Target, toxin RelG from Flavisolibacter ginsenosidimutans: MYKVFVSEKVENEVKKIPIQYAKKIVEKINLLSENPRPYGNNKLSGFDNLYRIRVGIYRIIYTIEDEILTVEVVKVDHRNSAYK

Starting nanobody, numbered sequentially along the chain: EVQLAESGGGLVEPGGSLRLSCAASGRGFSSLTFGWGRQAPGKQRELVATIFPRGLTLYVDSVKGRFTISRDNAKNTVYLQMNSLKPEDTAVYYCNASRPTVSGDDYDSWGQGTQVTVSS

Predicted complex (target, then binder):
Amino acid sequence: MYKVFVSEKVENEVKKIPIQYAKKIVEKINLLSENPRPYGNNKLSGFDNLYRIRVGIYRIIYTIEDEILTVEVVKVDHRNSAYK
Amino acid sequence: EVQLAESGGGLVEPGGSLRLSCAASGRGFSSLTFGWGRQAPGKQRELVATIFPRGLTLYVDSVKGRFTISRDNAKNTVYLQMNSLKPEDTAVYYCNASRPTVSGDDYDSWGQGTQVTVSS
């Protein structure tokens, strides 16, 4: 139902990730079209409309715009990075 | 559920090429993620290539530039073009189909495999 947008930058970052994790990350991103707020998601404090889900040692950072049924993947990074 | 049948394996000299095929029967081919895994004797099966419904492809470093995964939705078939083959590519190659679900009943299916042997 939601349109999921992934920029070329984010796509290139995913391609550097070991294939077993990258596969799961892409599959999880695609599921956001059906449910943008899956179990285990977190809304990030201090940011409007910014959410996080985890895949192994990686995190997917994304936004949700319910009025236009759109999800934008902003970043995929290692769990030790800045967005706590 | 989808059933997977691999073909195209065989014996080839180093530097040679093979094209593996995976025929999928059943419903939902166009919505599935496909991949190729391989298992050498005494080793764990490793995923070496993946292709998603929208065409994104992923590869392990050891096969990048040599292997190409592709899909033909009209024929319900997935291919692995293997060029510049090396003895370390010797393995049984398995086709994989997968789809995670919201309900947690992830779909994950493997074929029976096709042997690829690269003699030196």

All structures and binding changes here were predicted by a computational model, and none was measured.

The first mutant, p.Leu58Val, scored far below the starting design. Leu58, in the nanobody's CDR2, had rested against the target's Lys15, Ile19 and Ala22, and with valine the complex could not be modelled reliably. The shorter, β-branched side chain probably fitted this largely nonpolar patch poorly.

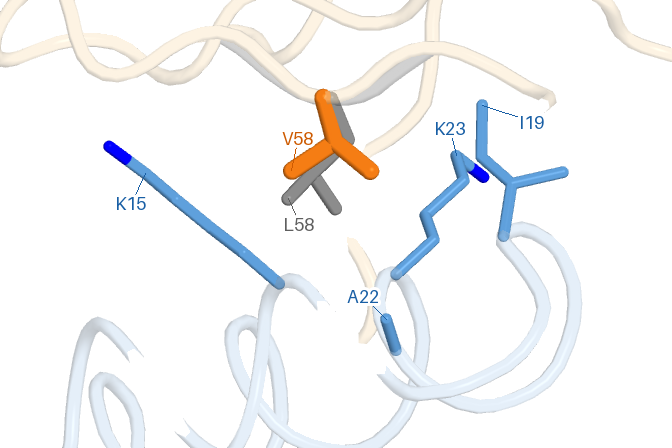
p.Leu58Val laid onto the earlier pose near the target's Lys15, Ile19, Ala22 and Lys23, with the old side chain gray, the new one orange and target residues blue. In every panel, a dashed line is a polar contact in that particular model; the text counts only contacts that most of the models share.

With p.Phe52Met/p.Leu56His, the modelled interaction got much weaker, and the binding position became uncertain. Both CDR2 residues had covered the target's Val26, with Phe52 also meeting its Lys23 and Leu56 its Glu11. A flexible methionine and a polar histidine may have covered that surface less well, though either mutation could have been responsible.

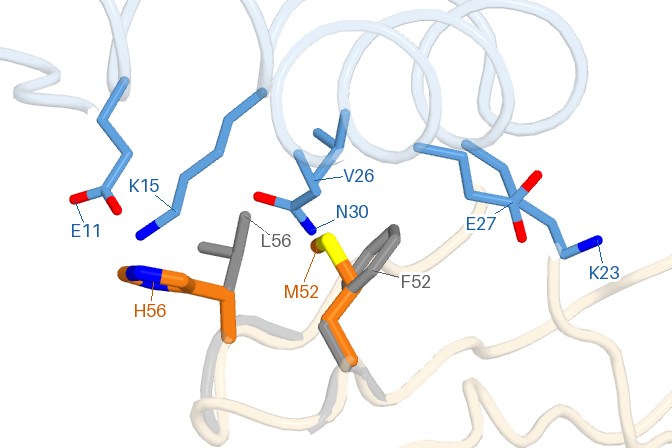
p.Phe52Met/p.Leu56His laid onto the earlier pose, with target residues including Glu11, Lys23 and Val26.

The mutant p.Ser31Lys/p.Arg54Asn scored about level with the starting design. Position 31 in CDR1 made no lasting contact as serine or lysine, and position 54 in CDR2 gave up only a glancing touch on the target's Val4.

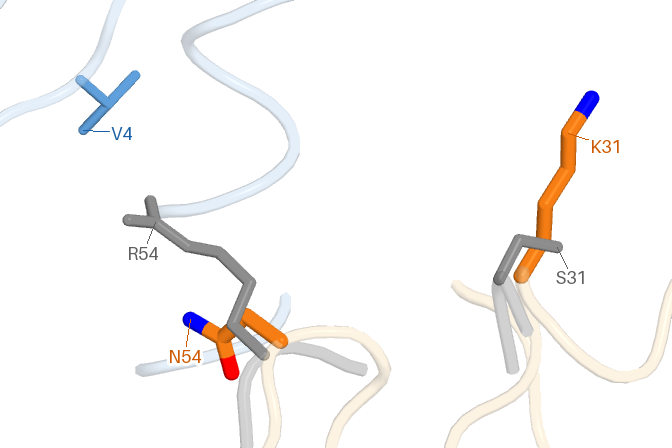
p.Ser31Lys/p.Arg54Asn with the target's Val4.

Introducing p.Ser98His made the modelled interaction much weaker. Ser98 in CDR3 had hydrogen-bonded to the target's Lys23 and Glu27, and the mutant could not be placed with confidence. A histidine ring was perhaps too bulky for a site that suited a small hydroxyl.

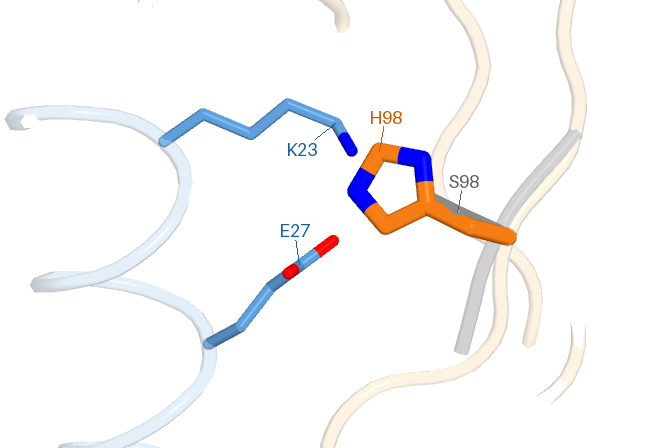
p.Ser98His laid onto the earlier pose beside the target's Lys23 and Glu27.

After p.Gly28Thr/p.Arg54Asn, the modelled interaction was essentially unchanged. Neither glycine nor threonine at position 28 in CDR1 engaged the target, and Asn54 again formed no stable contact. The starting design remained the best so far.

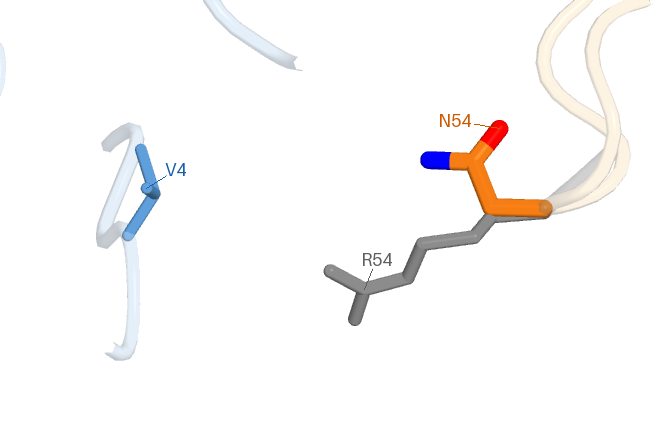
p.Arg54Asn with the target's Val4.

The CDR3 mutant p.Pro100Ala/p.Asp108Glu scored above the starting design and became the best design so far. Pro100 had lain against the target's Glu27 and Leu31, and alanine kept only the Glu27 contact. Asp108 had lacked a steady partner, whereas glutamate, one methylene longer, formed a salt bridge with the target's Lys23. That charge pair was a plausible source of the gain, but the two mutations were not assessed separately.

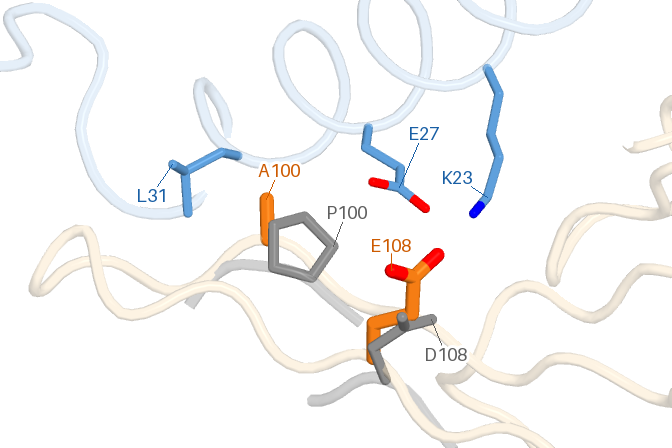
p.Pro100Ala/p.Asp108Glu with the target's Lys23, Glu27 and Leu31.

Adding p.Val102Ala made the modelled interaction stronger still, and it was carried forward. Val102 in CDR3 had only brushed the target's Leu31 and Glu34. Alanine settled against the target's Asn35 and made a backbone-to-backbone hydrogen bond with its Tyr39, while the nanobody's Ala100 picked up the target's Leu31. The smaller side chain apparently let CDR3 approach the target's loop closely enough for the main chains to pair.

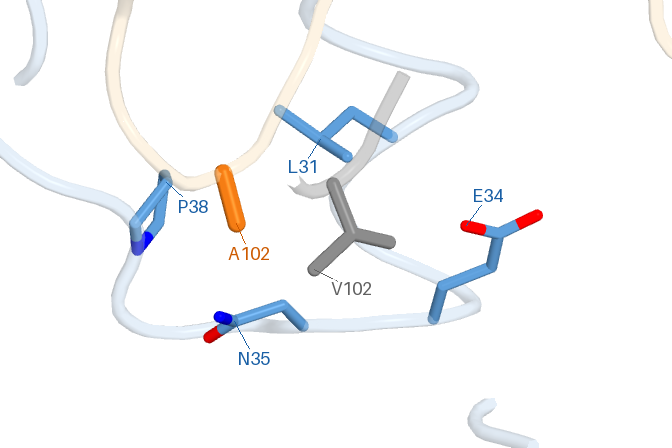
p.Val102Ala with the target's Leu31, Glu34, Asn35 and Pro38.

The mutant p.Leu58Ser scored far below the best design so far. Leucine had been in contact with the target's Ile19 and Ala22, and serine yielded no dependable model of the complex. Small and polar, it presumably could not replace leucine's hydrophobic contact.

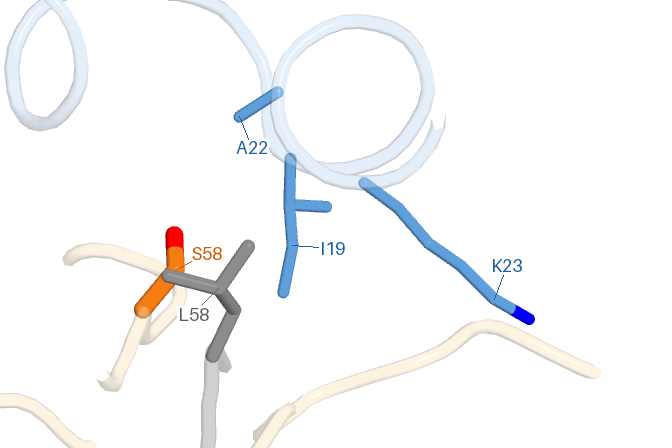
p.Leu58Ser with the target's Ile19, Ala22 and Lys23.

With p.Arg54Lys, the modelled interaction got stronger, and this mutant became the best design so far. The mutation kept the positive charge in CDR2, but neither residue held a steady contact with the target, so the contacts did not explain the gain.

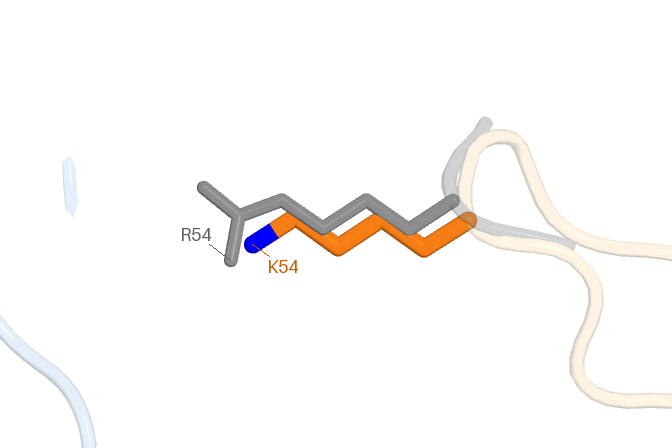
p.Arg54Lys, with no target residue near enough to be drawn.

Next, p.Ala100Gln scored far below the Lys54 design. Ala100 had been nestled against Glu27, Lys28 and Leu31 on the target's helix, and with glutamine the placement became unreliable. The site had accepted compact proline and alanine, which suggested too little room for a long polar side chain.

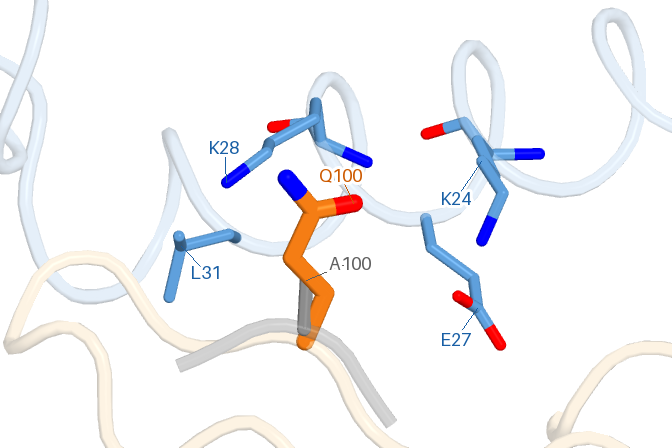
p.Ala100Gln laid onto the earlier pose near the target's Lys24, Glu27, Lys28 and Leu31.

The modelled interaction got weaker with p.Gly104Pro. Proline turned a faint CDR3 contact with the target's Tyr39 into a fuller one, but the nanobody's Ala102 lost the target's Asn35, and its Leu56 lost the target's Val26. Stiffening the loop may have shifted the nanobody, costing more than the local contact added.

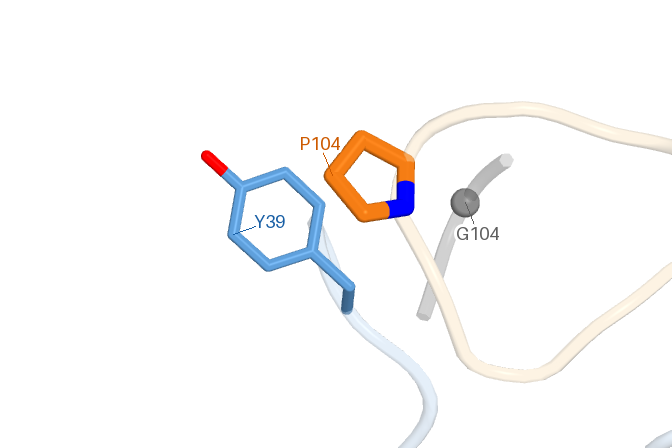
p.Gly104Pro with the target's Tyr39.

For p.Glu108Gln, the modelled interaction was much weaker, and no convincing binding position emerged. Glutamine is about the size of glutamate but lacks the charge needed for the salt bridge to the target's Lys23. The result pointed to that charge as an important part of this design's interface.

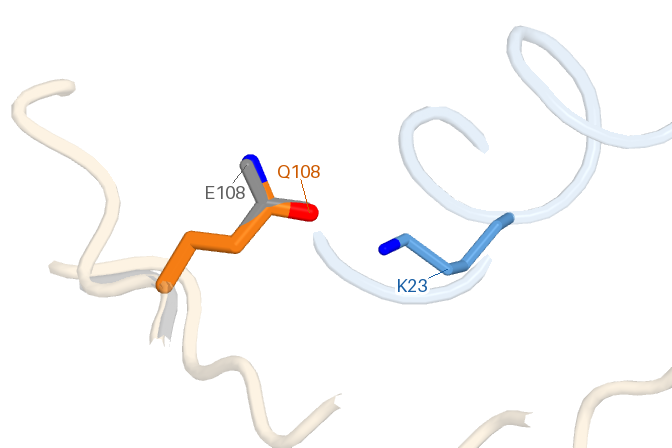
p.Glu108Gln laid onto the earlier pose beside the target's Lys23.

The mutant p.Thr33Lys/p.Ser103Pro scored far below the best design so far and could not be positioned reliably. Thr33 in CDR1 had touched the target's Lys23 and Glu27 and hydrogen-bonded to the latter, while Ser103 in CDR3 had only grazed the target's Tyr39. A lysine could have crowded or repelled the target's Lys23, and a proline could have distorted CDR3, but their effects could not be separated.

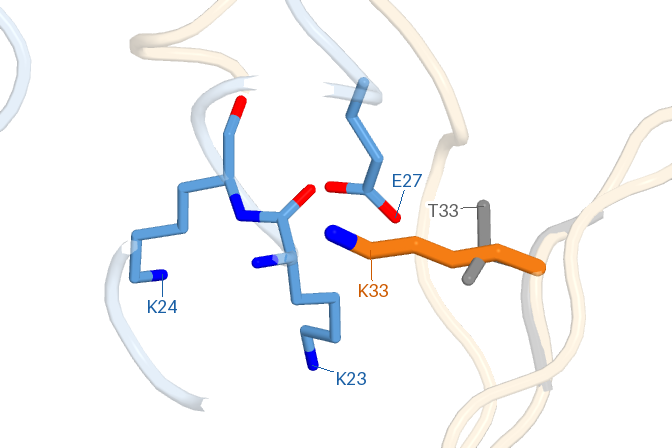
p.Thr33Lys laid onto the earlier pose near the target's Lys23, Lys24 and Glu27.

With p.Tyr59Lys, the modelled interaction got much weaker. Tyrosine and lysine at this CDR2 position both made only marginal contact with the target's Ile19. Elsewhere, the nanobody's Leu58 gained the target's Lys15 and its Ala102 lost the target's Asn35. These shifts hardly explained so large a drop, although tyrosine may have supported the nanobody's own structure.

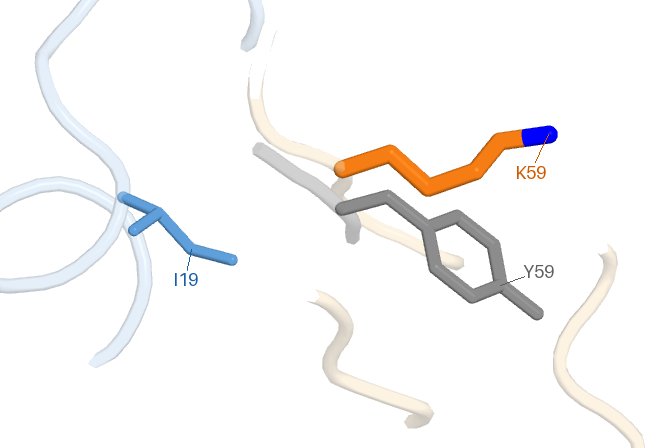
p.Tyr59Lys with the target's Ile19.

The mutant p.Ser98Asp/p.Glu108Tyr scored below the best design so far. Tyr108 kept only a light touch on the target's Lys23, and Asp98 took over the salt bridge, which may have limited the loss. However, Asp98 also put a negative charge near the target's Glu27, to which serine had hydrogen-bonded. The nanobody's Thr33 lost its contacts with both target residues. In exchange, the nanobody's Leu58 reached the target's Lys15 and Lys23, and its Lys64 hydrogen-bonded to the Lys15 backbone, evidently without making up the difference.

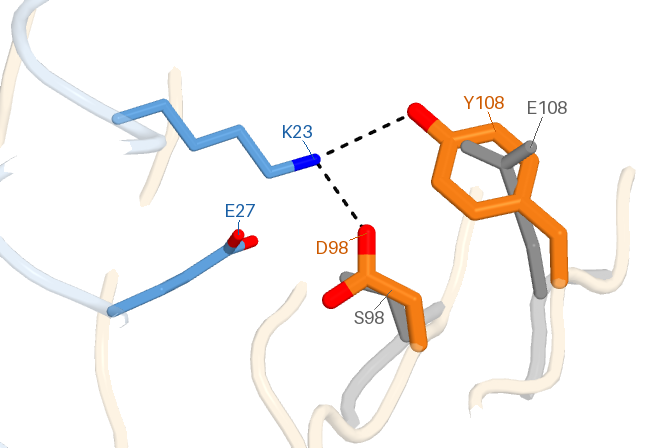
p.Ser98Asp/p.Glu108Tyr, with the old binder laid onto the new pose, beside the target's Lys23 and Glu27.

The modelled interaction became much weaker with p.Leu58Phe. The ring kept leucine's contacts with the target's Ile19 and Ala22 and added its Val14, Lys15 and Val26, while the nanobody's Leu56 lost Val26. Together with the valine and serine mutants, this suggested that leucine's particular shape mattered more than how much surface was touched.

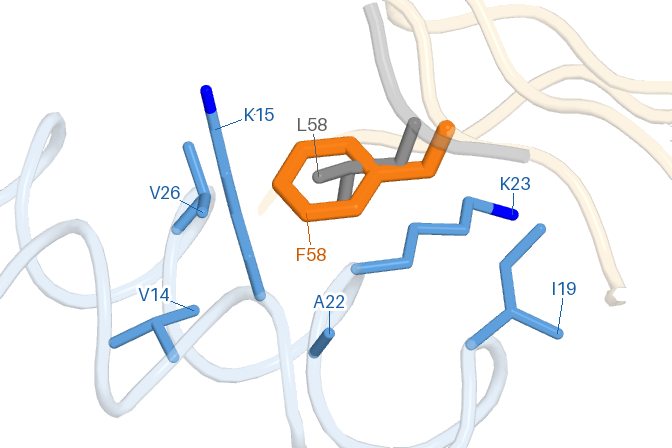
p.Leu58Phe with the target's Val14, Lys15, Ile19, Ala22, Lys23 and Val26.

The mutant p.Leu58Pro/p.Ser98Asp scored far below the best design so far and gave no trustworthy arrangement of the complex. It replaced both the leucine against the target's Ile19 and Ala22 and the serine bonded to its Glu27. Proline may have disturbed the nanobody's strand and aspartate may have repelled Glu27, but neither was tried alone.

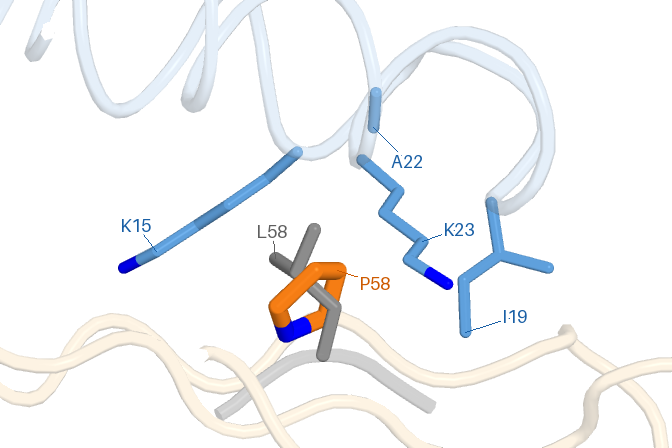
p.Leu58Pro with the target's Lys15, Ile19, Ala22 and Lys23.

The best design overall carried p.Arg54Lys/p.Pro100Ala/p.Val102Ala/p.Asp108Glu. It scored far above the starting design, and its interface was predicted with moderate confidence.

Final sequence: EVQLAESGGGLVEPGGSLRLSCAASGRGFSSLTFGWGRQAPGKQRELVATIFPKGLTLYVDSVKGRFTISRDNAKNTVYLQMNSLKPEDTAVYYCNASRATASGDDYESWGQGTQVTVSS

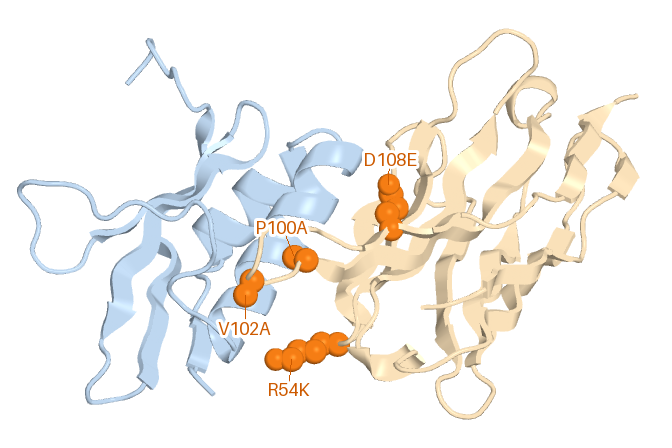
The whole final complex, with the target pale blue, the nanobody pale orange and the side chains that differ from the start as orange spheres.

The predictions favored a binder that covered the target's helix from Ile19 to Leu31 and reached the loop beyond it. The target's Ile19, Ala22 and Val26 called for hydrophobic partners, supplied by the nanobody's Leu47, Phe52, Leu56, Leu58 and Val60. Leucine scored far above every alternative tried at position 58.

The target's Lys23 and Glu27 formed the polar centre of the site. Small hydroxyl side chains at nanobody positions 33 and 98 hydrogen-bonded to Glu27, while Lys23 received a salt bridge from the nanobody's Glu108, a hydrogen bond from its Asn96 and contact from its Thr50. The nanobody's Asp106 added a salt bridge to the target's Lys28, though it was never varied. In CDR3, the predictions favored compact residues, with Ala100 against the helix and Ala102 pairing backbones with the target's Tyr39.

They argued against larger side chains at nanobody positions 98 and 100, removing the charge at 108, proline at 104 and probably an acid next to the target's Glu27. They also preferred Lys54 to arginine and Tyr59 to lysine, for reasons the contacts left unclear.